Interviewer: The target is a GIY-YIG domain-containing protein from Candidatus Magasanikbacteria: MSEKNILYILQSLSHKDKFYVGITNRENERIDEHNRGQTISTKKYRPWKVIYTEEFENKSESMKREKYLKSINGYKERLEIIEKNKTK

The starting binder is a nanobody, numbered sequentially along its chain: QVQLVESGGGLVQAGGSLRLSCAASGSSVTILIMGWYRQAPGKQRELVAVISSSGITYYADSVEGRSTISSDNAKNTVYLQLSSLKPEDTAVYYCNAYVSLRRRGGIFADYWGQGTQVTVSS

This is the structural model for those sequences.
């Protein structure tokens, strides 16, 4: 089966108050890329684990969701998702 | 389903050393991160050390400089060497494995061992 379009949220294991929202069609590989330090914005707070995912039928929908959750209009929902799923 | 088997706990004098081992077994999982957490009586479980499948390590401040985490990926086994042990290191130590349950991702799980007691006496 082909990979689906995934929105994911990461939580840092080294800094439990740091989170990252991203999208991918290669979730396991993408998470490993973060932990290898291939993404500047996540490198400092390695290692990371995925605390939340959403699947989408196409990339356009996952991109819209990512933009929303990263925006001022979506920040409350992002925080609610994080609170529900984070490691405390 | 993943099973984690811990070993190496016990009673040790302050200043001593211990080596904890944790072997993971189970079907069809990709292990992304393994490591150790600990819980002292009346306290929350806290991270001690973790290692990713690519070898990136993190240590809690309380054990940095006196601990080494390593892995044998061929055996799905992680080791934690603790040295210069202090009474405040007394806790139940739990092995943790963070895994992907599907090749394509989207489903992740934490698996925990039953814990091994480490007691450090003065």
């Amino acid at each position: 089966m082909s990979e689906k379009n995934i929105l994911y949220i990461l939580q840092s294991l080294s800094h439990k108050d740091k989170f990252y929202v991203g999208i991918t069609n290669r979730e396991n590989e993408r998470i490993d890329e973060h932990n290898r330090g291939q993404t500047i914005s996540t490198k400092k707070y390695r290692p990371w684990k995925v605390i939340y995912t959403e699947e989408f039928e196409n990339k356009s929908e996952s991109m819209k969701r990512e933009k929303y959750l990263k925006s001022i209009n979506g920040y409350k929902e992002r925080l609610e998702i994080i609170e529900k799923n984070k490691t405390k | 389903q993943v099973q984690l088997v811990e070993s190496g706990g016990g009673l040790v004098q302050a200043g001593g050393s211990l080596r904890l081992s944790c072997a993971a077994s189970g079907s069809s999982v990709t292990i992304l991160i393994m490591g150790w957490y600990r819980q002292a009586p009346g306290k929350q479980r806290e991270l001690v050390a973790v290692i990713s499948s690519s070898g990136i390590t993190y240590y809690a401040d309380s054990v940095e400089g006196r601990s080494t985490i390593s892995s044998d990926n061929a055996k799905n086994t992680v080791y934690l060497q603790l040295s210069s042990l202090k009474p405040e290191d007394t806790a139940v130590y739990y092995c943790n494995a963070y895994v992907s349950l599907r090749r394509r991702g989207g489903i992740f799980a934490d698996y925990w061992g039953q814990g091994t007691q480490v007691t450090v006496s003065s």

Where do they meet?

Designer: The binder covers a target strand around Lys49 and Val50, a helix bearing Glu27 and Arg36, and loop residues Leu13 and Pro47. The structures and binding effects are a model's predictions, presumably sensible but not measured. Each design is compared with the baseline, the best one so far.

Interviewer: What does Y98H do in CDR3?

Designer: Predicted affinity increases, and this becomes the baseline. Like tyrosine, the smaller histidine lies against target Lys49 and Val50 and hydrogen-bonds to the latter's backbone. Elsewhere, binder Ser54 gains a hydrogen bond to target Asp32, while binder Phe108 leaves target Ile31. The local contacts don't explain the gain.

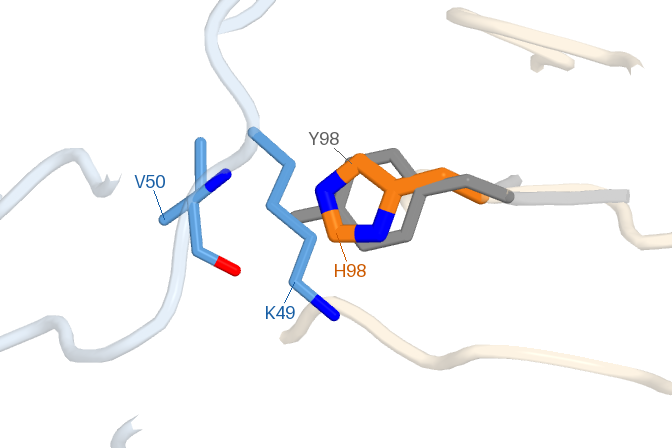
Y98H beside target Lys49 and Val50, with the old side chain gray, the new one orange and target residues blue. Only one of the repeated predictions is pictured each time, with dashes for its possible hydrogen bonds; the text goes by what most predictions agree on, which may be fewer bonds.

Interviewer: And I107V, in the same loop?

Designer: It is predicted to be neutral, so the baseline stands. Neither side chain keeps in touch with the target.

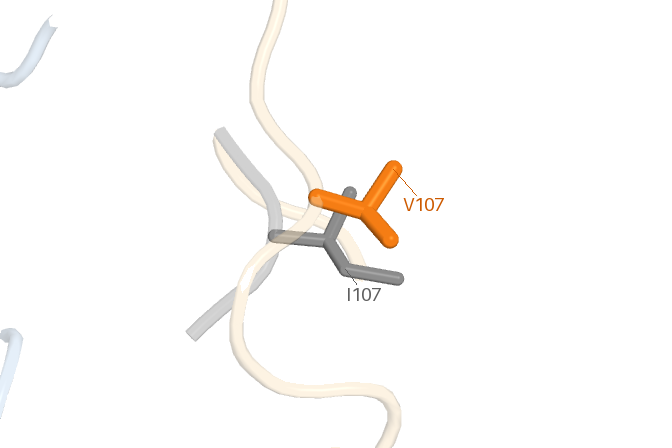
I107V, with no target residue close enough to draw.

Interviewer: What about F108A with A109L?

Designer: Predicted affinity decreases. Phe108 rests against target Glu27, Val50 and Thr53, whereas alanine only grazes Val50. Position 109 makes no lasting contact either way. The binder moves, losing hydrogen bonds to target Asn28 and Glu27. Removing the ring is the likelier cause, though it isn't isolated.

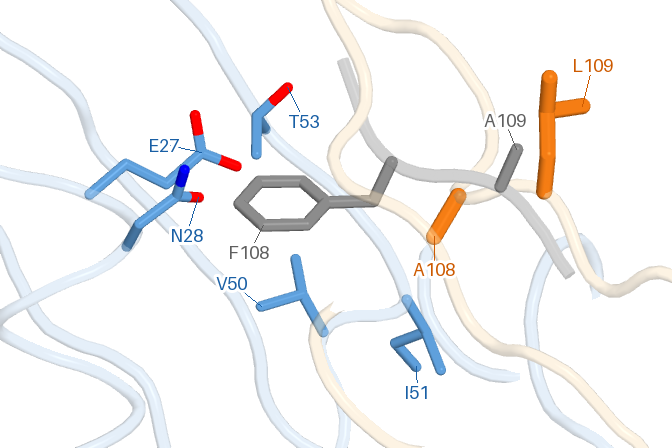
F108A and A109L, with target Glu27, Asn28, Val50, Ile51 and Thr53.

Interviewer: Suppose L32S in CDR1 joins S100H and F108Y?

Designer: The trio is predicted to be beneficial and is carried forward. Tyr108 keeps a ring against the target strand, at Val50 and Ile51, and adds a hydroxyl that hydrogen-bonds to target Glu27. The other edited positions both lose touch with target Asn28. The binder resettles, giving up some contacts but bringing its Leu47 against target Pro47 and its Ile56 against target Asp32 and Asn35. The hydroxyl plausibly helps, but no edit can claim sole credit.

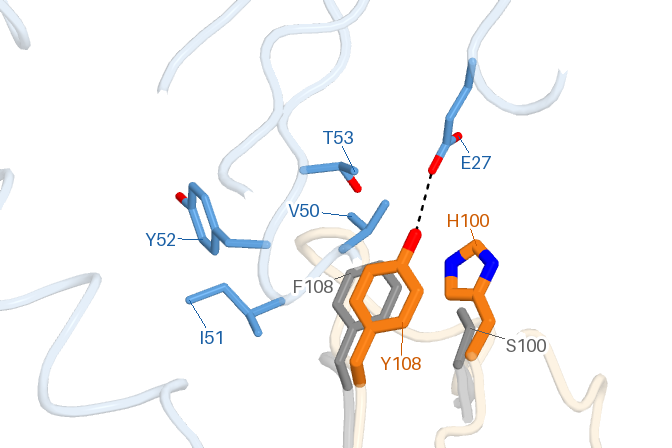
F108Y and S100H near target Glu27 and Val50 to Thr53, with the old binder laid onto the new pose.

Interviewer: How do S32L and I33M fare in CDR1?

Designer: They raise predicted affinity, giving a new baseline. The restored Leu32 brushes target Val50, which serine doesn't reach. Ile33 only skims target Leu13, Trp48 and Lys49, whereas Met33 settles against Leu13 and Lys49. Its longer, flexible side chain may fill that space better, though the edits aren't separated.

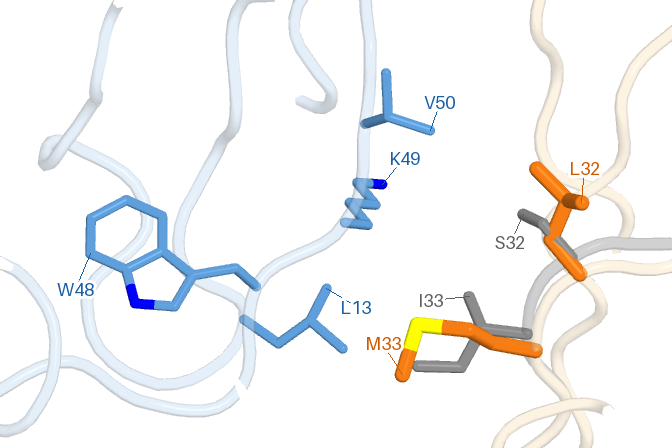
I33M and S32L, with target Leu13, Trp48, Lys49 and Val50.

Interviewer: What happens with Y108K and D110N in CDR3?

Designer: Predicted affinity decreases sharply. Tyr108 now spans target Val50 through Thr53; lysine forms a salt bridge with target Glu27 but gives up Tyr52 and Thr53. Asn110 keeps aspartate's hydrogen bond to target Thr87, but the salt bridge to target Lys49 becomes an uncharged hydrogen bond. Binder Met33 also loses its packing. Either edit could be costly.

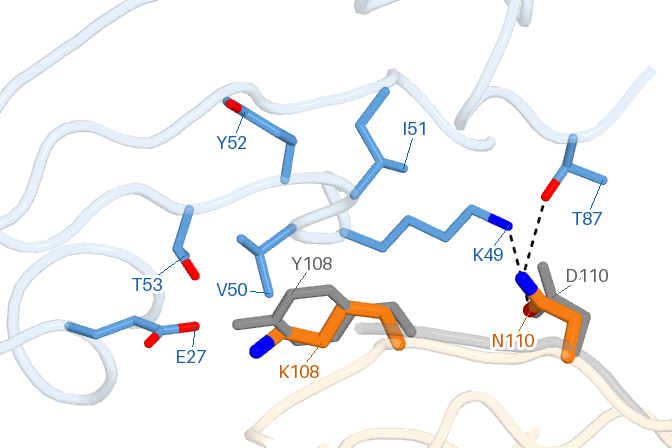
Y108K and D110N, with target Glu27, Lys49 to Thr53, and Thr87.

Interviewer: And Y58F in CDR2, with Y108A?

Designer: That is predicted to be strongly deleterious. Phe58 keeps tyrosine's contacts with target Arg46 and Pro47, but Ala108 retains only target Ile51. Binder Met33 comes away, and a new backbone hydrogen bond from binder Gly106 to target Thr53 doesn't compensate. The missing ring at 108 is the main suspect.

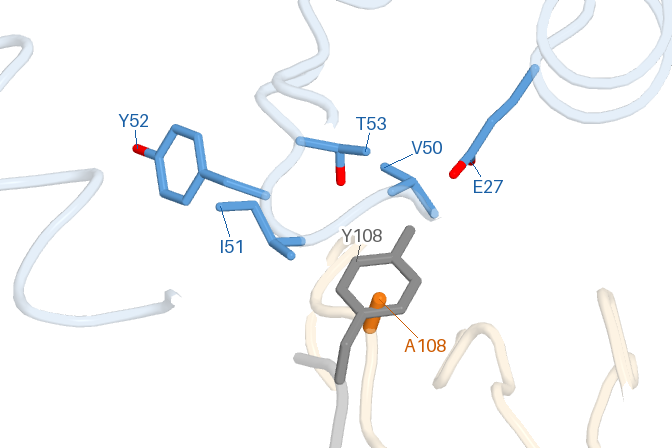
Y108A, with target Glu27 and Val50 to Thr53.

Interviewer: What does I107V do on this baseline?

Designer: Predicted affinity is essentially unchanged, and Ile107 stays. Neither residue engages the target, so losing a methyl group seems immaterial.

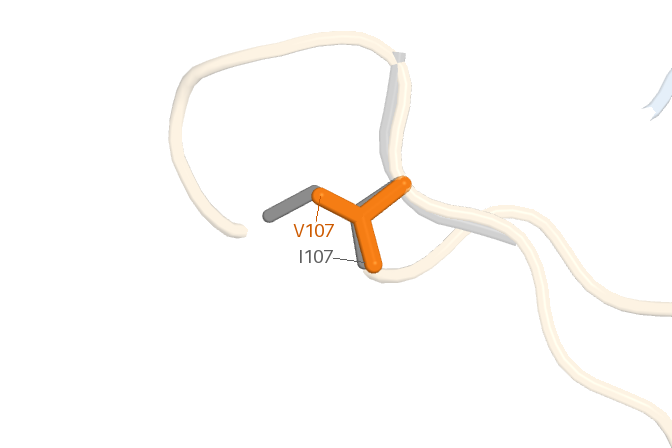
I107V, with no target residue within drawing range.

Interviewer: How about V50Y and I56L in CDR2, plus G106A in CDR3?

Designer: Together they lower predicted affinity. The binder's Tyr50 keeps valine's contacts with target Leu13 and Pro47 and adds a hydrogen bond to target Asn35. Leu56 holds target Asn35 and Arg36 but loses Asp32. Ala106 grazes only target Thr53, where glycine also skims Ile51 and Tyr52. The altered shapes may fit less well, but blame can't be assigned.

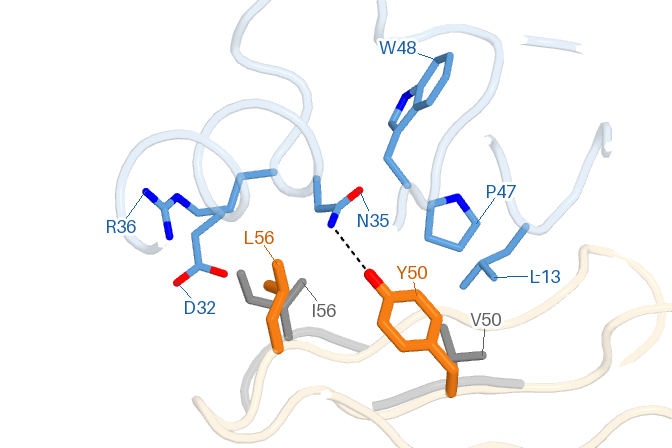
I56L and V50Y, with target Leu13, Asp32, Asn35, Arg36, Pro47 and Trp48.

Interviewer: What of R103P in CDR3?

Designer: The prediction is neutral, leaving the baseline as it is. Neither residue holds a target contact, and the loop apparently tolerates proline's rigidity.

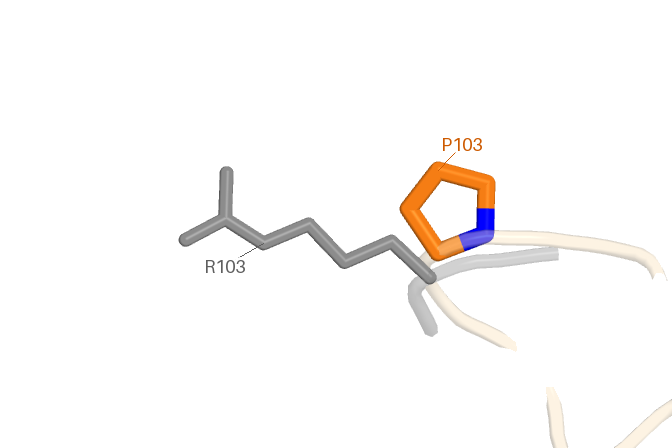
R103P, with no target residue near enough to show.

Interviewer: And Y58S with Y108R?

Designer: Predicted affinity falls steeply. Ser58 keeps target Pro47 but loses Arg46. Arg108, like lysine, pairs with target Glu27 while abandoning Tyr52 and Thr53, and binder Met33 again loses its contacts. A salt bridge seems a poor exchange for a broad ring, though both rings go at once here.

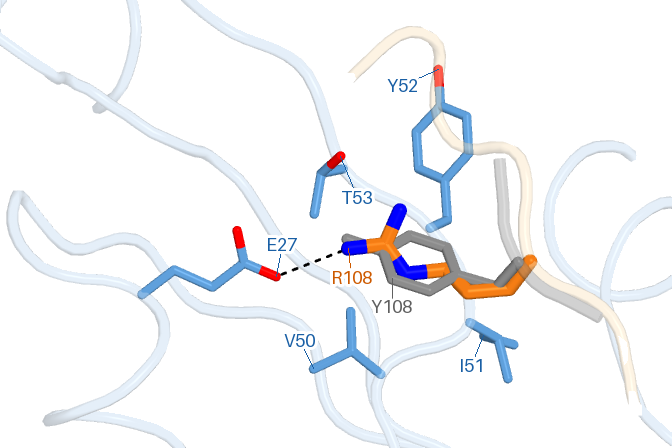
Y108R, with target Glu27 and Val50 to Thr53.

Interviewer: What does M33Y do alone?

Designer: It is predicted to be highly deleterious. Tyrosine keeps target Lys49 and hydrogen-bonds to target Asn35 and the Trp48 backbone, but loses methionine's contact with target Leu13. This spot appears to suit a flexible hydrophobic chain better than a rigid ring, even one bringing hydrogen bonds.

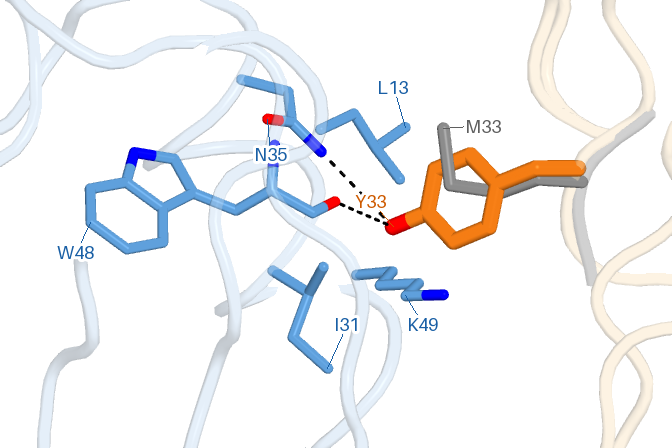
M33Y, with target Leu13, Ile31, Asn35, Trp48 and Lys49.

Interviewer: What about G106W with Y108M?

Designer: There is a large decrease in predicted affinity. Tryptophan reaches far beyond glycine, touching target Ile6, Glu27, Thr53 and Glu55, with hydrogen bonds to the last two. Met108, however, keeps only target Val50, and binder Met33, Ile56 and Asp110 each lose a contact. Gains at the rim apparently can't offset losses in the center.

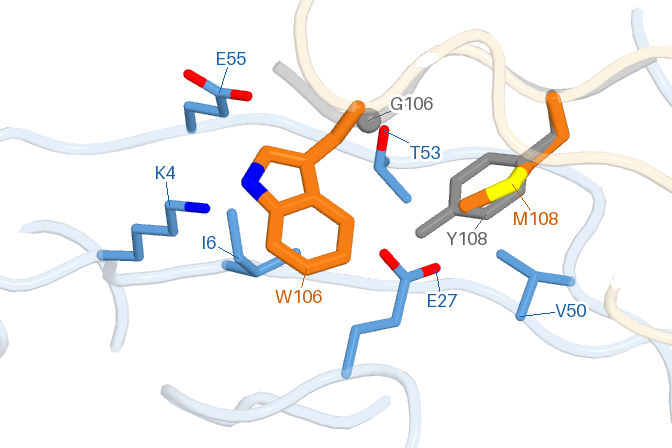
G106W and Y108M near target Ile6, Glu27, Val50, Thr53 and Glu55, with the old binder laid onto the new pose.

Interviewer: And V50R, Y58M and G106F together?

Designer: Predicted affinity drops heavily, and the model cannot place the binder reliably, so the new contacts are unknown. Putting a charge where binder Val50 meets the hydrophobic target Leu13 and Pro47 could be responsible, but that is conjecture.

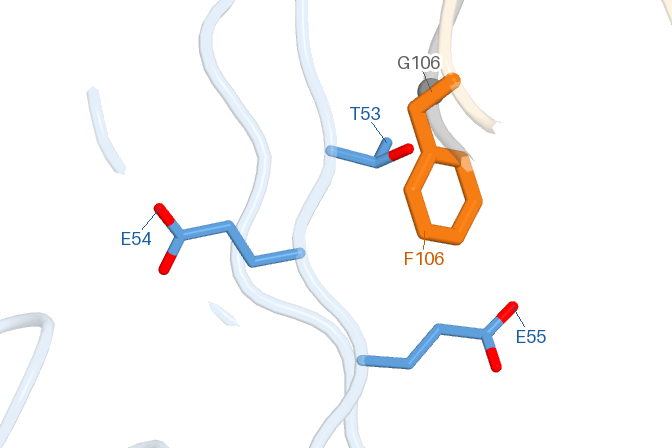
G106F near target Thr53, Glu54 and Glu55, with the variant laid onto the earlier design's pose.

Interviewer: How do S52V, I56V and Y58R fare in CDR2?

Designer: They are predicted to be very deleterious. Val52 meets target Asn35, where serine grazes Asp32, but the shorter Val56 scarcely reaches the target helix. Arg58 keeps tyrosine's partners while placing a positive charge beside target Arg46, which probably repels it. Despite some new CDR3 contacts, binder Met33 and Val50 both leave target Leu13.

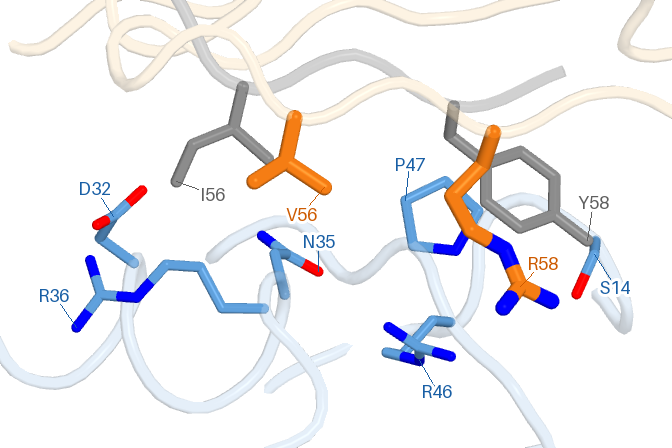
Y58R and I56V, with target Ser14, Asp32, Asn35, Arg36, Arg46 and Pro47.

Interviewer: What happens with M33E, G106N and Y108K?

Designer: Predicted affinity decreases greatly. Glu33 makes only glancing contact with target Leu13, Trp48 and Lys49, forming no salt bridge. Asn106 gains a hydrogen bond to target Thr53. Lys108 pairs with target Glu27 but keeps only Val50 on the strand. The polar gains seem not to repay the lost packing.

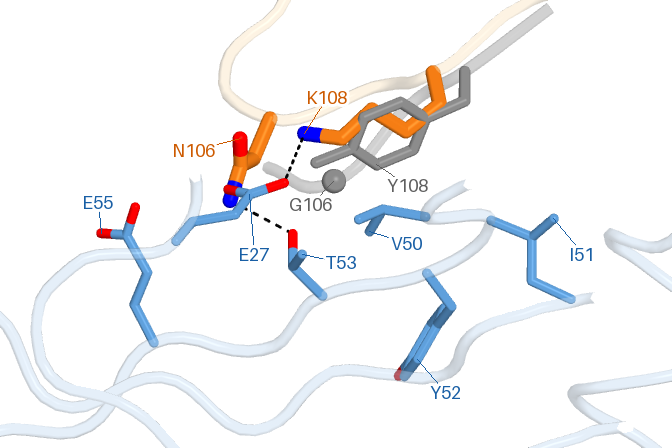
Y108K and G106N, with target Glu27, Val50 to Thr53, and Glu55.

Interviewer: And S54G with I56T in CDR2?

Designer: The pair is predicted to be neutral and isn't adopted. Gly54 loses the hydrogen bond to target Asp32, but binder Ser52 supplies one. Thr56 loses Asp32 too, yet stays against target Asn35 and Arg36 and hydrogen-bonds to Arg36. Binder Met33 and Val50 slip off target Leu13, so gains and losses may cancel.

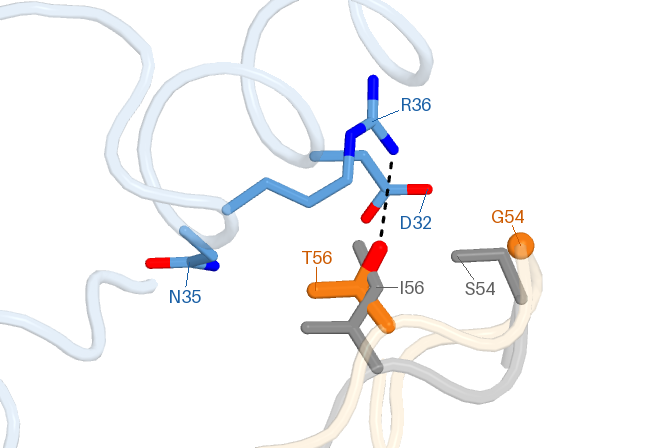
I56T and S54G, with target Asp32, Asn35 and Arg36.

Interviewer: What about H98Y with I107V?

Designer: Predicted affinity decreases substantially. Since I107V alone is neutral, the evidence points to position 98. Tyrosine keeps histidine's contacts with target Lys49 and the Val50 backbone, but binder Met33 loses its packing and binder Val50 leaves target Leu13. The larger ring may prevent those neighbors from seating.

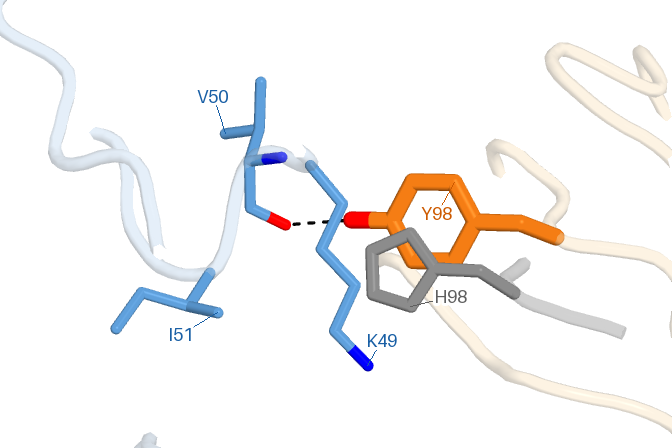
H98Y, with target Lys49, Val50 and Ile51.

Interviewer: Which design comes out best?

Designer: The one carrying I33M, Y98H, S100H and F108Y: QVQLVESGGGLVQAGGSLRLSCAASGSSVTILMMGWYRQAPGKQRELVAVISSSGITYYADSVEGRSTISSDNAKNTVYLQLSSLKPEDTAVYYCNAHVHLRRRGGIYADYWGQGTQVTVSS

Its predicted affinity is far above the start's, and the modelled interface is moderately confident.

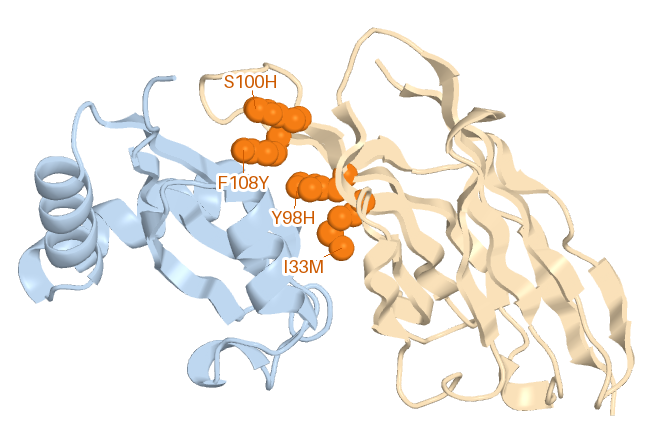
The final complex, with the target pale blue, the binder pale orange and side chains that differ from the start as orange spheres.

Interviewer: So what does this target want from a binder?

Designer: The predictions favor tyrosine at binder position 108, covering the target strand and hydrogen-bonding to Glu27, and the compact histidine at 98. Around target Leu13 and Pro47, they favor hydrophobic side chains: binder Met33, Leu47 and Val50. The best design also keeps Tyr58 against target Arg46 and Asp110 paired with target Lys49, though neither is tested alone. Binder positions 54 and 56, facing the helix, allow some variation, and 103 and 107 tolerate the edits tried.

The predictions argue against tyrosine at 33 or 98 and, from combined edits, against losing the ring at 108 or adding charge at 33, 50 or 58. Extra hydrogen bonds and salt bridges are not expected to make up for lost packing.